Design review: a minibinder against an HMA domain-containing protein

The starting design is an 81-residue helical minibinder directed at an HMA domain-containing protein from Prolixibacteraceae. All structures and binding outcomes here come from prediction, and none has been measured experimentally.

Target sequence: MKTSLLLSLFILIAVACNQKDTKTAPEKAVADIELVYHVEGMTCDHCEMSIQKGVNELEGIAEVQANHEDSTTRVVYNPSVTDPGKIMAAIEKRGYRVVK

Starting design: SKEEFMRDMGLKSDEEFWDFAIHQTRNRLRVLEDQLRENPGRRRELMRKIRRARRALRWLRRNKGRGDPEEAVRLVEEVTQ

The predicted pose of the binder on its target:
Amino acid sequence: MKTSLLLSLFILIAVACNQKDTKTAPEKAVADIELVYHVEGMTCDHCEMSIQKGVNELEGIAEVQANHEDSTTRVVYNPSVTDPGKIMAAIEKRGYRVVK
Amino acid sequence: SKEEFMRDMGLKSDEEFWDFAIHQTRNRLRVLEDQLRENPGRRRELMRKIRRARRALRWLRRNKGRGDPEEAVRLVEEVTQ
């Protein structure tokens, strides 16, 4: 008698909590973008790690790979969170020049 | 800290640590100087950062191999801002 009604109330509360996840501020359903920068000044593996650390400090970075052998930095990012200009600035803060 | 900095950058010796600290700071200074040349309207901001980077580079060169490595890390991190 009592326990049946209480169990139904708990189930309804759990469903409401799950529905709150769907009411979170709308996430932009835009696919991540891949971009390759040409970056001067990378001469060693330590340079690569420094660039990757600086870029990973930004929000919205899914992947970053700096490669000193071909002077590139490949970045996969969420365009609703960050943009190519912010990524470029992060690389330059580490002391590497992005070639336009 | 020195240990964290070396781990993050893949540095495996004190020689690599000091060489990279100097390299990083010199490269940051070059980028700042290029930015000043390209953006003279930012002179006050960029000159402050340039003077800070020049001071850091002088300290790192003078103290290479014998200075406090935690001060070296502090200086390198400061100039990236």

The binder sits on the target mainly through its second helix, helped by the end of its first helix and the connecting loop. At one end of the interface, binder Met9, Gly10, Leu11 and Phe20 gather around target His46, while binder Asp8 forms a salt bridge with target Lys53. In the middle, binder His23 meets target Cys47, and binder Gln24 hydrogen bonds to target Ser50, Tyr96 and the Arg94 backbone. Further along, binder Asn27, Arg28, Val31, Asp34 and Gln35 follow the target stretch from Glu92 to Arg97. Each mutant is made from the incumbent, the best design so far, and compared with it.

Mutant 1. Given L11M, the model expects diminished binding. Binder Leu11 lies in the loop after the first helix and rests against target His46; with methionine, the complex cannot be placed with confidence. Both side chains are hydrophobic, so the compact, branched shape of leucine may be what suits this spot.

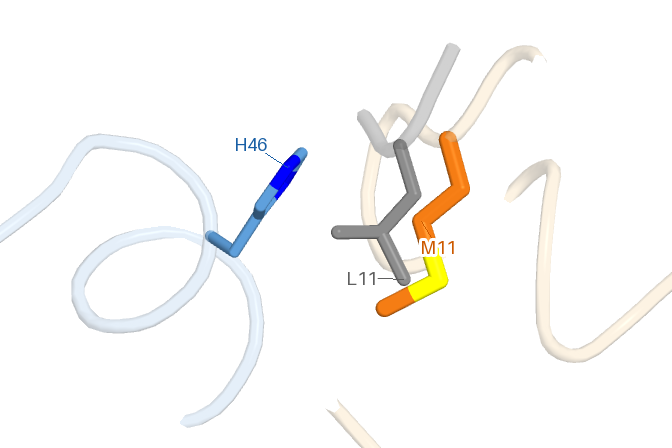
L11M beside target His46, with the old side chain in gray, the new one in orange and the target in blue. These views use one predicted model apiece and draw its polar contacts as dashes; a bond that most other predictions lack is treated as absent in the text.

Mutant 2. For N27D, the predicted verdict is strongly destabilizing for binding. Binder Asn27, on the second helix, lies against target Gly95, and the mutant has no reliable docked position. Aspartate is nearly the same shape, which suggests that a charge is poorly tolerated so close to the target's backbone.

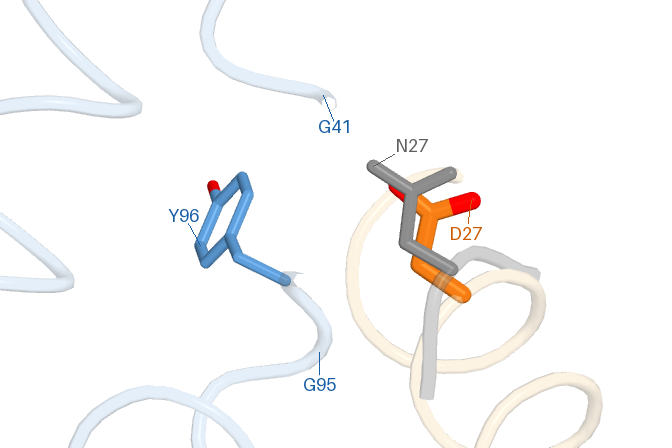
N27D with target Gly41, Gly95 and Tyr96.

Mutant 3. Consider K49E: relative to the incumbent, predicted affinity is raised. Binder position 49 is on the third helix and makes no sustained contact with the target as either lysine or glutamate. The contacts do not explain the gain, though an acid might ease repulsion within this arginine-rich helix. K49E is carried forward.

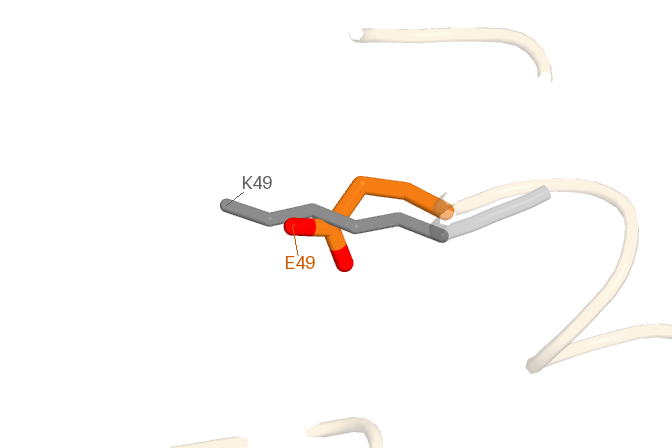
K49E, with no target residue near enough to be drawn.

Mutant 4. The model's output for Q35K is severely impaired binding. Binder Gln35, on the second helix, hydrogen bonds to target Glu92. Lysine could in principle pair with that acid, yet no dependable binding mode emerges. A neutral amide may fit better because the target also presents the positive Arg97 nearby.

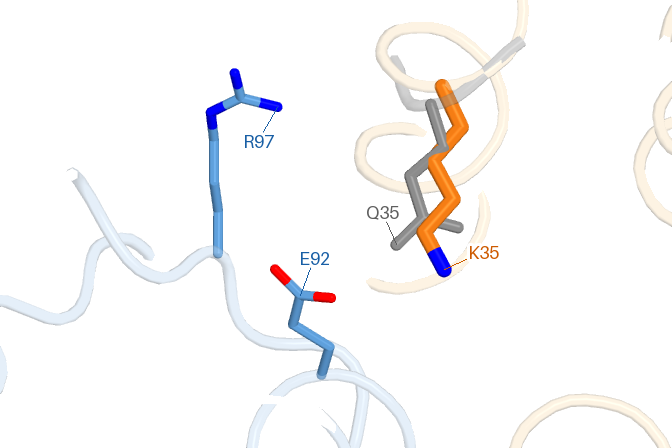
Q35K with target Glu92 and Arg97.

Mutant 5. Given M9L+G10P+E16I, expected binding is greatly diminished. In the incumbent, binder Met9 hydrogen bonds through its backbone to target His46 and lies across target Ser50 and Lys53. Binder Gly10 grazes target His46 and Met49, and binder Glu16 just reaches His46. The mutant's placement is uncertain. Proline could distort the loop by restricting a flexible backbone, but the three effects cannot be separated.

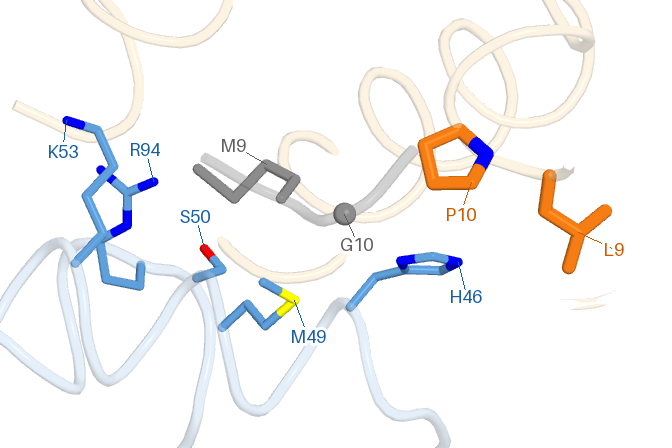
M9L+G10P laid onto the earlier design's pose, with target His46, Met49, Ser50, Lys53 and Arg94.

Mutant 6. F20Q is predicted to be strongly destabilizing for binding. The ring of binder Phe20, on the second helix, covers target His46, Cys47 and Ser50. With glutamine the model finds no convincing arrangement, probably because a flexible polar side chain cannot replace that broad nonpolar surface.

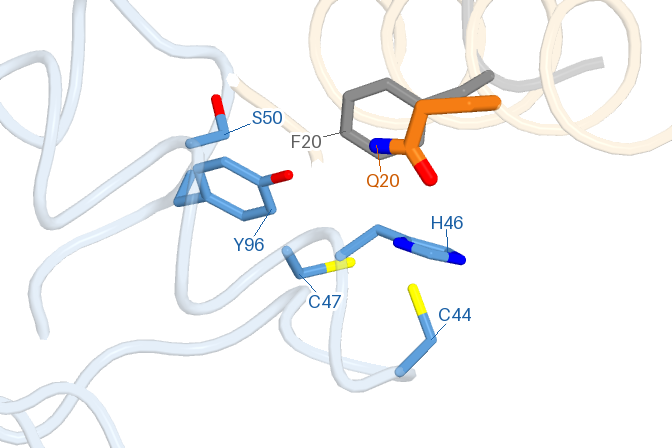
F20Q with target Cys44, His46, Cys47, Ser50 and Tyr96.

Mutant 7. With R28Q, modelled affinity falls far below the incumbent's. Binder Arg28 reaches from the second helix to hydrogen bond with the backbone of target Glu92, and it lies along target Lys93 and Gly95. The mutant does not dock with confidence. Glutamine can also donate hydrogen bonds, but it is shorter and uncharged and may be unable to make this one.

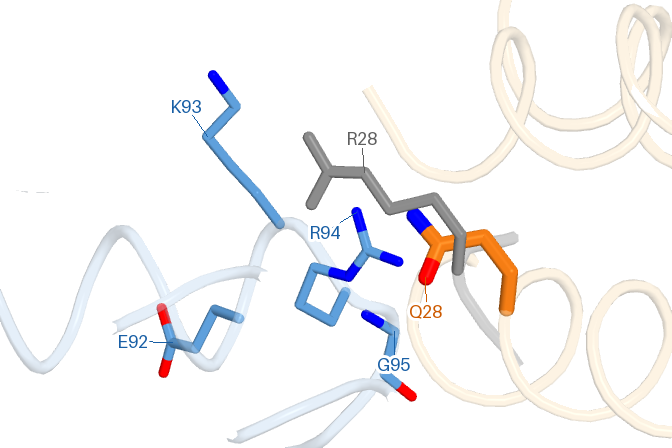
R28Q with target Glu92, Lys93, Arg94 and Gly95.

Mutant 8. For M9Q, the model reports badly impaired binding. Binder Gln9 keeps the backbone hydrogen bond to target His46 and the contact with target Ser50, but loses methionine's contact with target Lys53. The backbone bond is therefore not enough. A long nonpolar side chain seems to be needed against the hydrocarbon stem of that lysine.

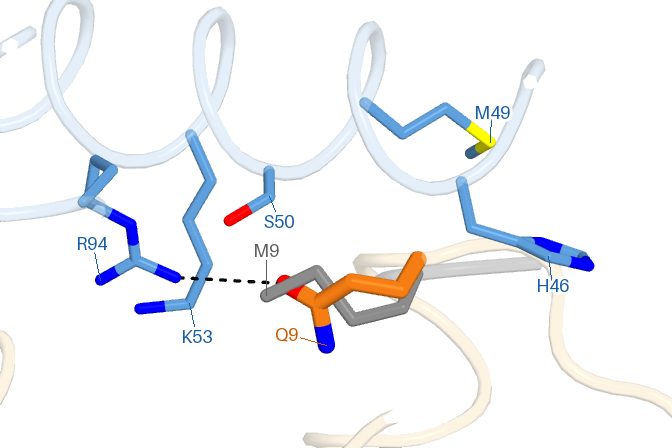
M9Q with target His46, Met49, Ser50, Lys53 and Arg94.

Mutant 9. Given R28M, the model expects sharply diminished binding. Binder Met28 still touches target Gly95, but the hydrogen bond to the target Glu92 backbone and the contact with target Lys93 are gone. Elsewhere, binder Asn27 gains a hydrogen bond to the target Gly41 backbone, and binder Phe20 loses contact with target Ser50. The new bond does not compensate, and a long side chain without arginine's polar tip appears insufficient.

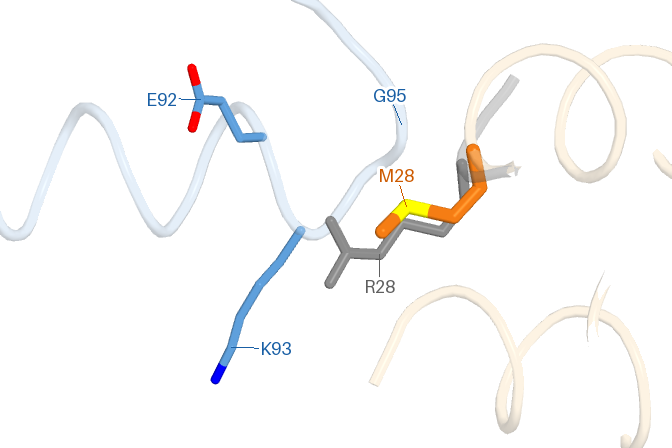
R28M with target Glu92, Lys93 and Gly95.

Mutant 10. The computed verdict on E16D+E38T+Q81L is heavily destabilizing for binding. In the incumbent, binder Glu16 brushes target His46, and binder Glu38 forms a salt bridge with target Arg97. The binder's terminal Gln81 lightly contacts target Lys53, Glu57, Lys93 and Arg94. No trustworthy complex is obtained. Threonine cannot keep the salt bridge, which is a plausible cause, although the other mutations may contribute.

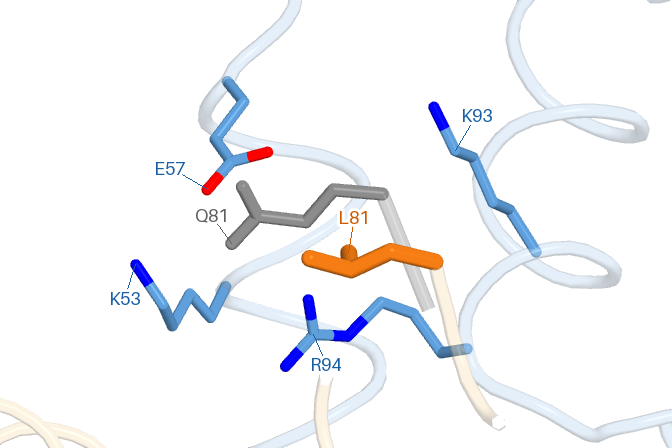
Q81L with target Lys53, Glu57, Lys93 and Arg94.

Mutant 11. Consider E3R+E16A+H23F: predicted affinity rises above the incumbent's. Binder position 3, on the first helix, has no lasting target contact before or after, and binder Ala16 gives up glutamate's faint contact with target His46. Binder His23 only skims target Thr43, Cys47 and Tyr96 in the incumbent, whereas Phe23 settles against Cys47. A nonpolar ring on the cysteine is an appealing explanation, but it is not tested alone. All three mutations are carried forward.

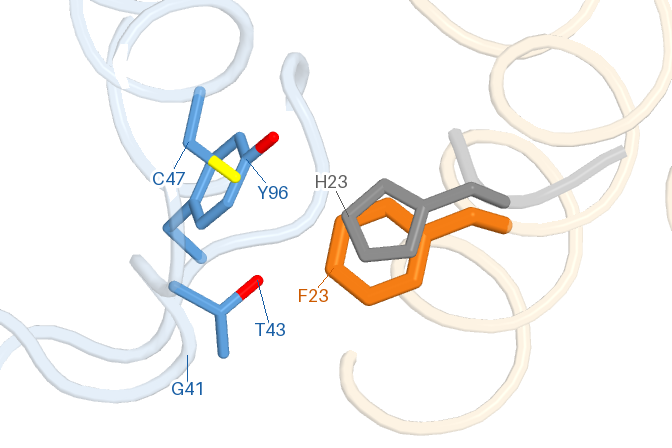
H23F with target Gly41, Thr43, Cys47 and Tyr96.

Mutant 12. The model's output for Q81I is impaired binding. Binder Gln81 is in loose contact with target Glu57, Lys93 and Arg94. Ile81 makes a backbone hydrogen bond to Lys93, and binder Arg28 now sits close to the positive charge of that same lysine. Despite the added bond, a hydrophobic side chain may be a poor match for this charged patch.

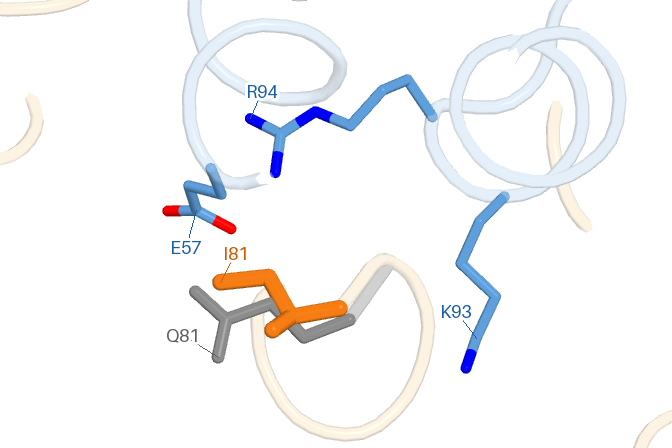
Q81I with target Glu57, Lys93 and Arg94.

Mutant 13. Given R28H, expected binding is much diminished. Binder Arg28 supplies the hydrogen bond to the target Glu92 backbone and the contact with target Lys93; with histidine, the model cannot settle on a complex. The short, mostly neutral ring probably lacks the necessary reach.

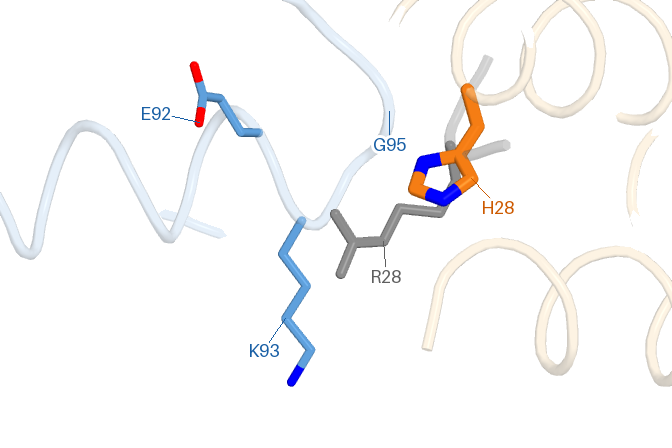
R28H with target Glu92, Lys93 and Gly95.

Mutant 14. F5Y is predicted to be stabilizing for binding. Neither residue at binder position 5, on the first helix, holds a contact with the target. Binder Gln24 loses its hydrogen bonds to target Tyr96 and the Arg94 backbone, along with its packing against Tyr96, and binder Arg28 comes close to the like charge of target Lys93. These shifts do not account for the gain, but they suggest that the lost contacts are dispensable. F5Y is carried forward.

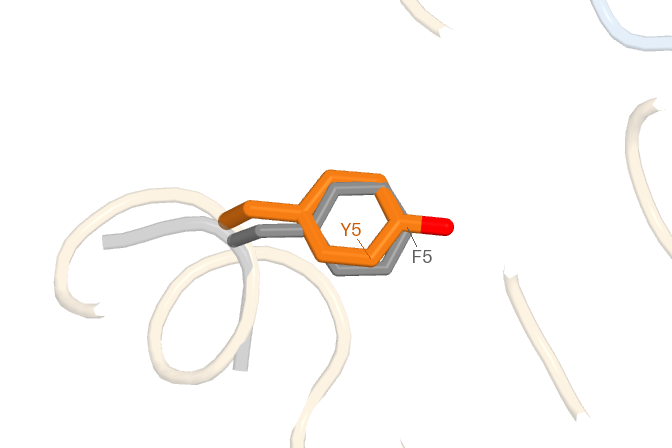
F5Y, with no target residue within drawing range.

Mutant 15. With L11K, modelled affinity drops far below the incumbent's. Binder Leu11 leans on target His46, and the lysine version has no well-defined bound position. Like methionine, lysine is long and unbranched, and its added charge may explain why it fares so badly here.

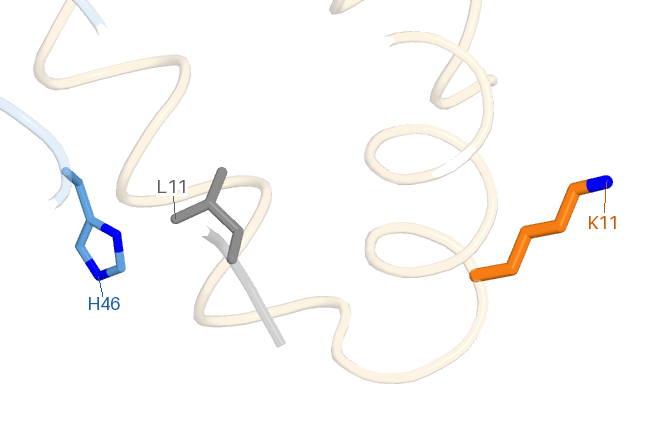
L11K laid onto the earlier design's pose, with target His46.

Mutant 16. For R28W, the model reports greatly impaired binding. Tryptophan removes the positive charge that binder Arg28 holds near target Lys93, but it also replaces the group that bonds to the target Glu92 backbone. The docking becomes unreliable. Any relief from repulsion seems to be outweighed by losing arginine's slender shape and hydrogen bonding tip.

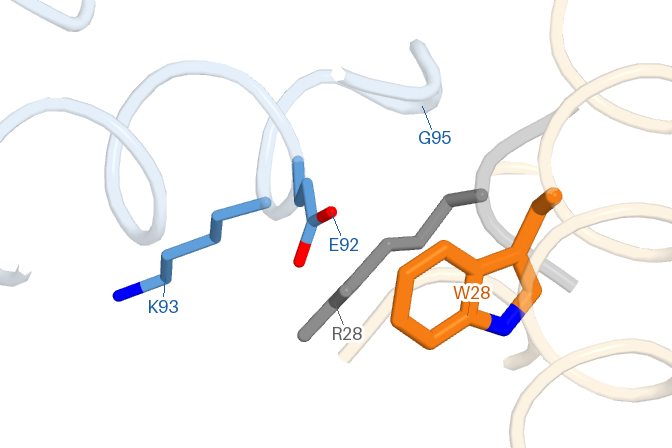
R28W with target Glu92, Lys93 and Gly95.

Mutant 17. Given R7K+M9I+N27K, the model expects severely diminished binding. In the incumbent, binder Arg7 grazes target Met49, binder Met9 engages target His46, So50 and Lys53, and binder Asn27 lies against target Gly95. The mutant yields no credible pose. The result is consistent with the earlier sensitivity of binder positions 9 and 27, though it cannot be assigned to any one mutation.

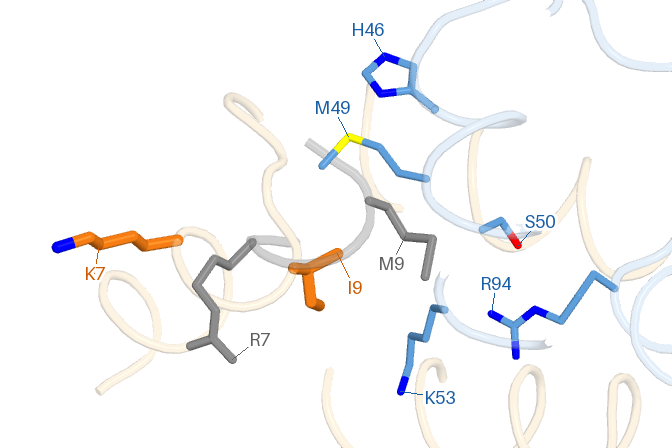
R7K+M9I laid onto the earlier design's pose, with target His46, Met49, Ser50, Lys53 and Arg94.

Mutant 18. The predicted verdict on D8R+R28K+D34E is strongly destabilizing for binding. Binder Asp8 and Asp34 form salt bridges with target Lys53 and Arg97 respectively, while binder Arg28 bonds to the target Glu92 backbone. The mutant cannot be positioned with any certainty. D8R puts a positive charge opposite a lysine and is an obvious suspect, but the other two mutations alter side chain reach and are not cleared.

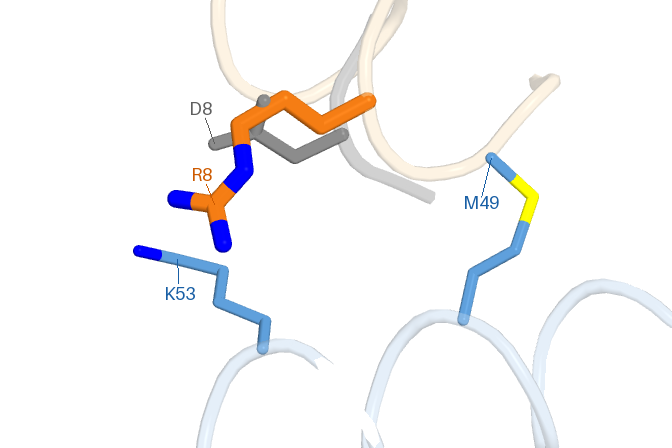
D8R laid onto the earlier design's pose, with target Met49 and Lys53.

The best design overall is mutant 14, which carries E3R+F5Y+E16A+H23F+K49E. It is predicted to bind far better than the starting design, and its interface is modelled with confidence.

Final design: SKREYMRDMGLKSDEAFWDFAIFQTRNRLRVLEDQLRENPGRRRELMREIRRARRALRWLRRNKGRGDPEEAVRLVEEVTQ

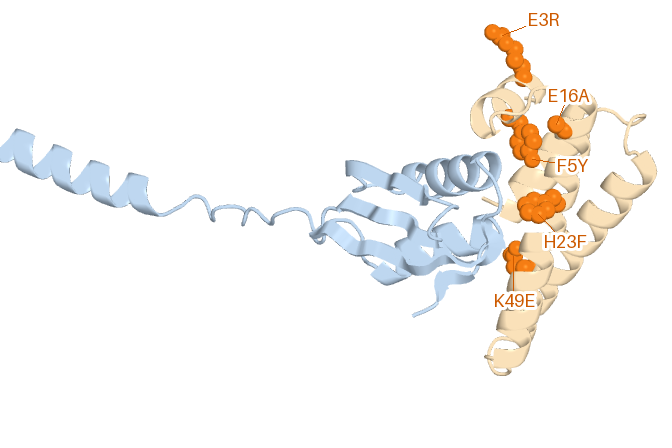
The whole final complex, with the target in pale blue, the binder in pale orange and the side chains that differ from the start as orange spheres.

Around target His46, Cys47, Ser50 and Lys53, the predictions favor closely fitted nonpolar side chains: methionine at binder position 9, leucine at 11 and phenylalanine at 20. Phenylalanine at 23 also fits, though its benefit is seen only in combination. The final model supports this patch with a backbone hydrogen bond from binder Gly10 to target His46, a hydrogen bond from binder Gln24 to target Ser50, and a salt bridge from binder Asp8 to target Lys53.

Along target Glu92 to Arg97, the predictions favor specific polar groups: arginine at binder position 28 to reach the Glu92 backbone, and neutral amides at 27 and 35. Binder Val31 provides nonpolar contact here, and binder Asp34 and Glu38 pair with target Arg97. At the binder's end, Thr80 bonds through backbone to target Arg94, and Gln81, preferred over isoleucine, bonds to target Glu57 and Lys93.

The predictions argue against replacing binder Arg28, placing polar side chains at binder positions 9, 11 or 20, and introducing charge at 27 or 35. Disturbing the acids that face target Lys53 and Arg97 also looks risky, although that evidence comes from combined mutations. The predicted gains from single mutations arise at binder positions 5 and 49, away from the target, so the favored course is to preserve the main contacts while varying the surrounding scaffold.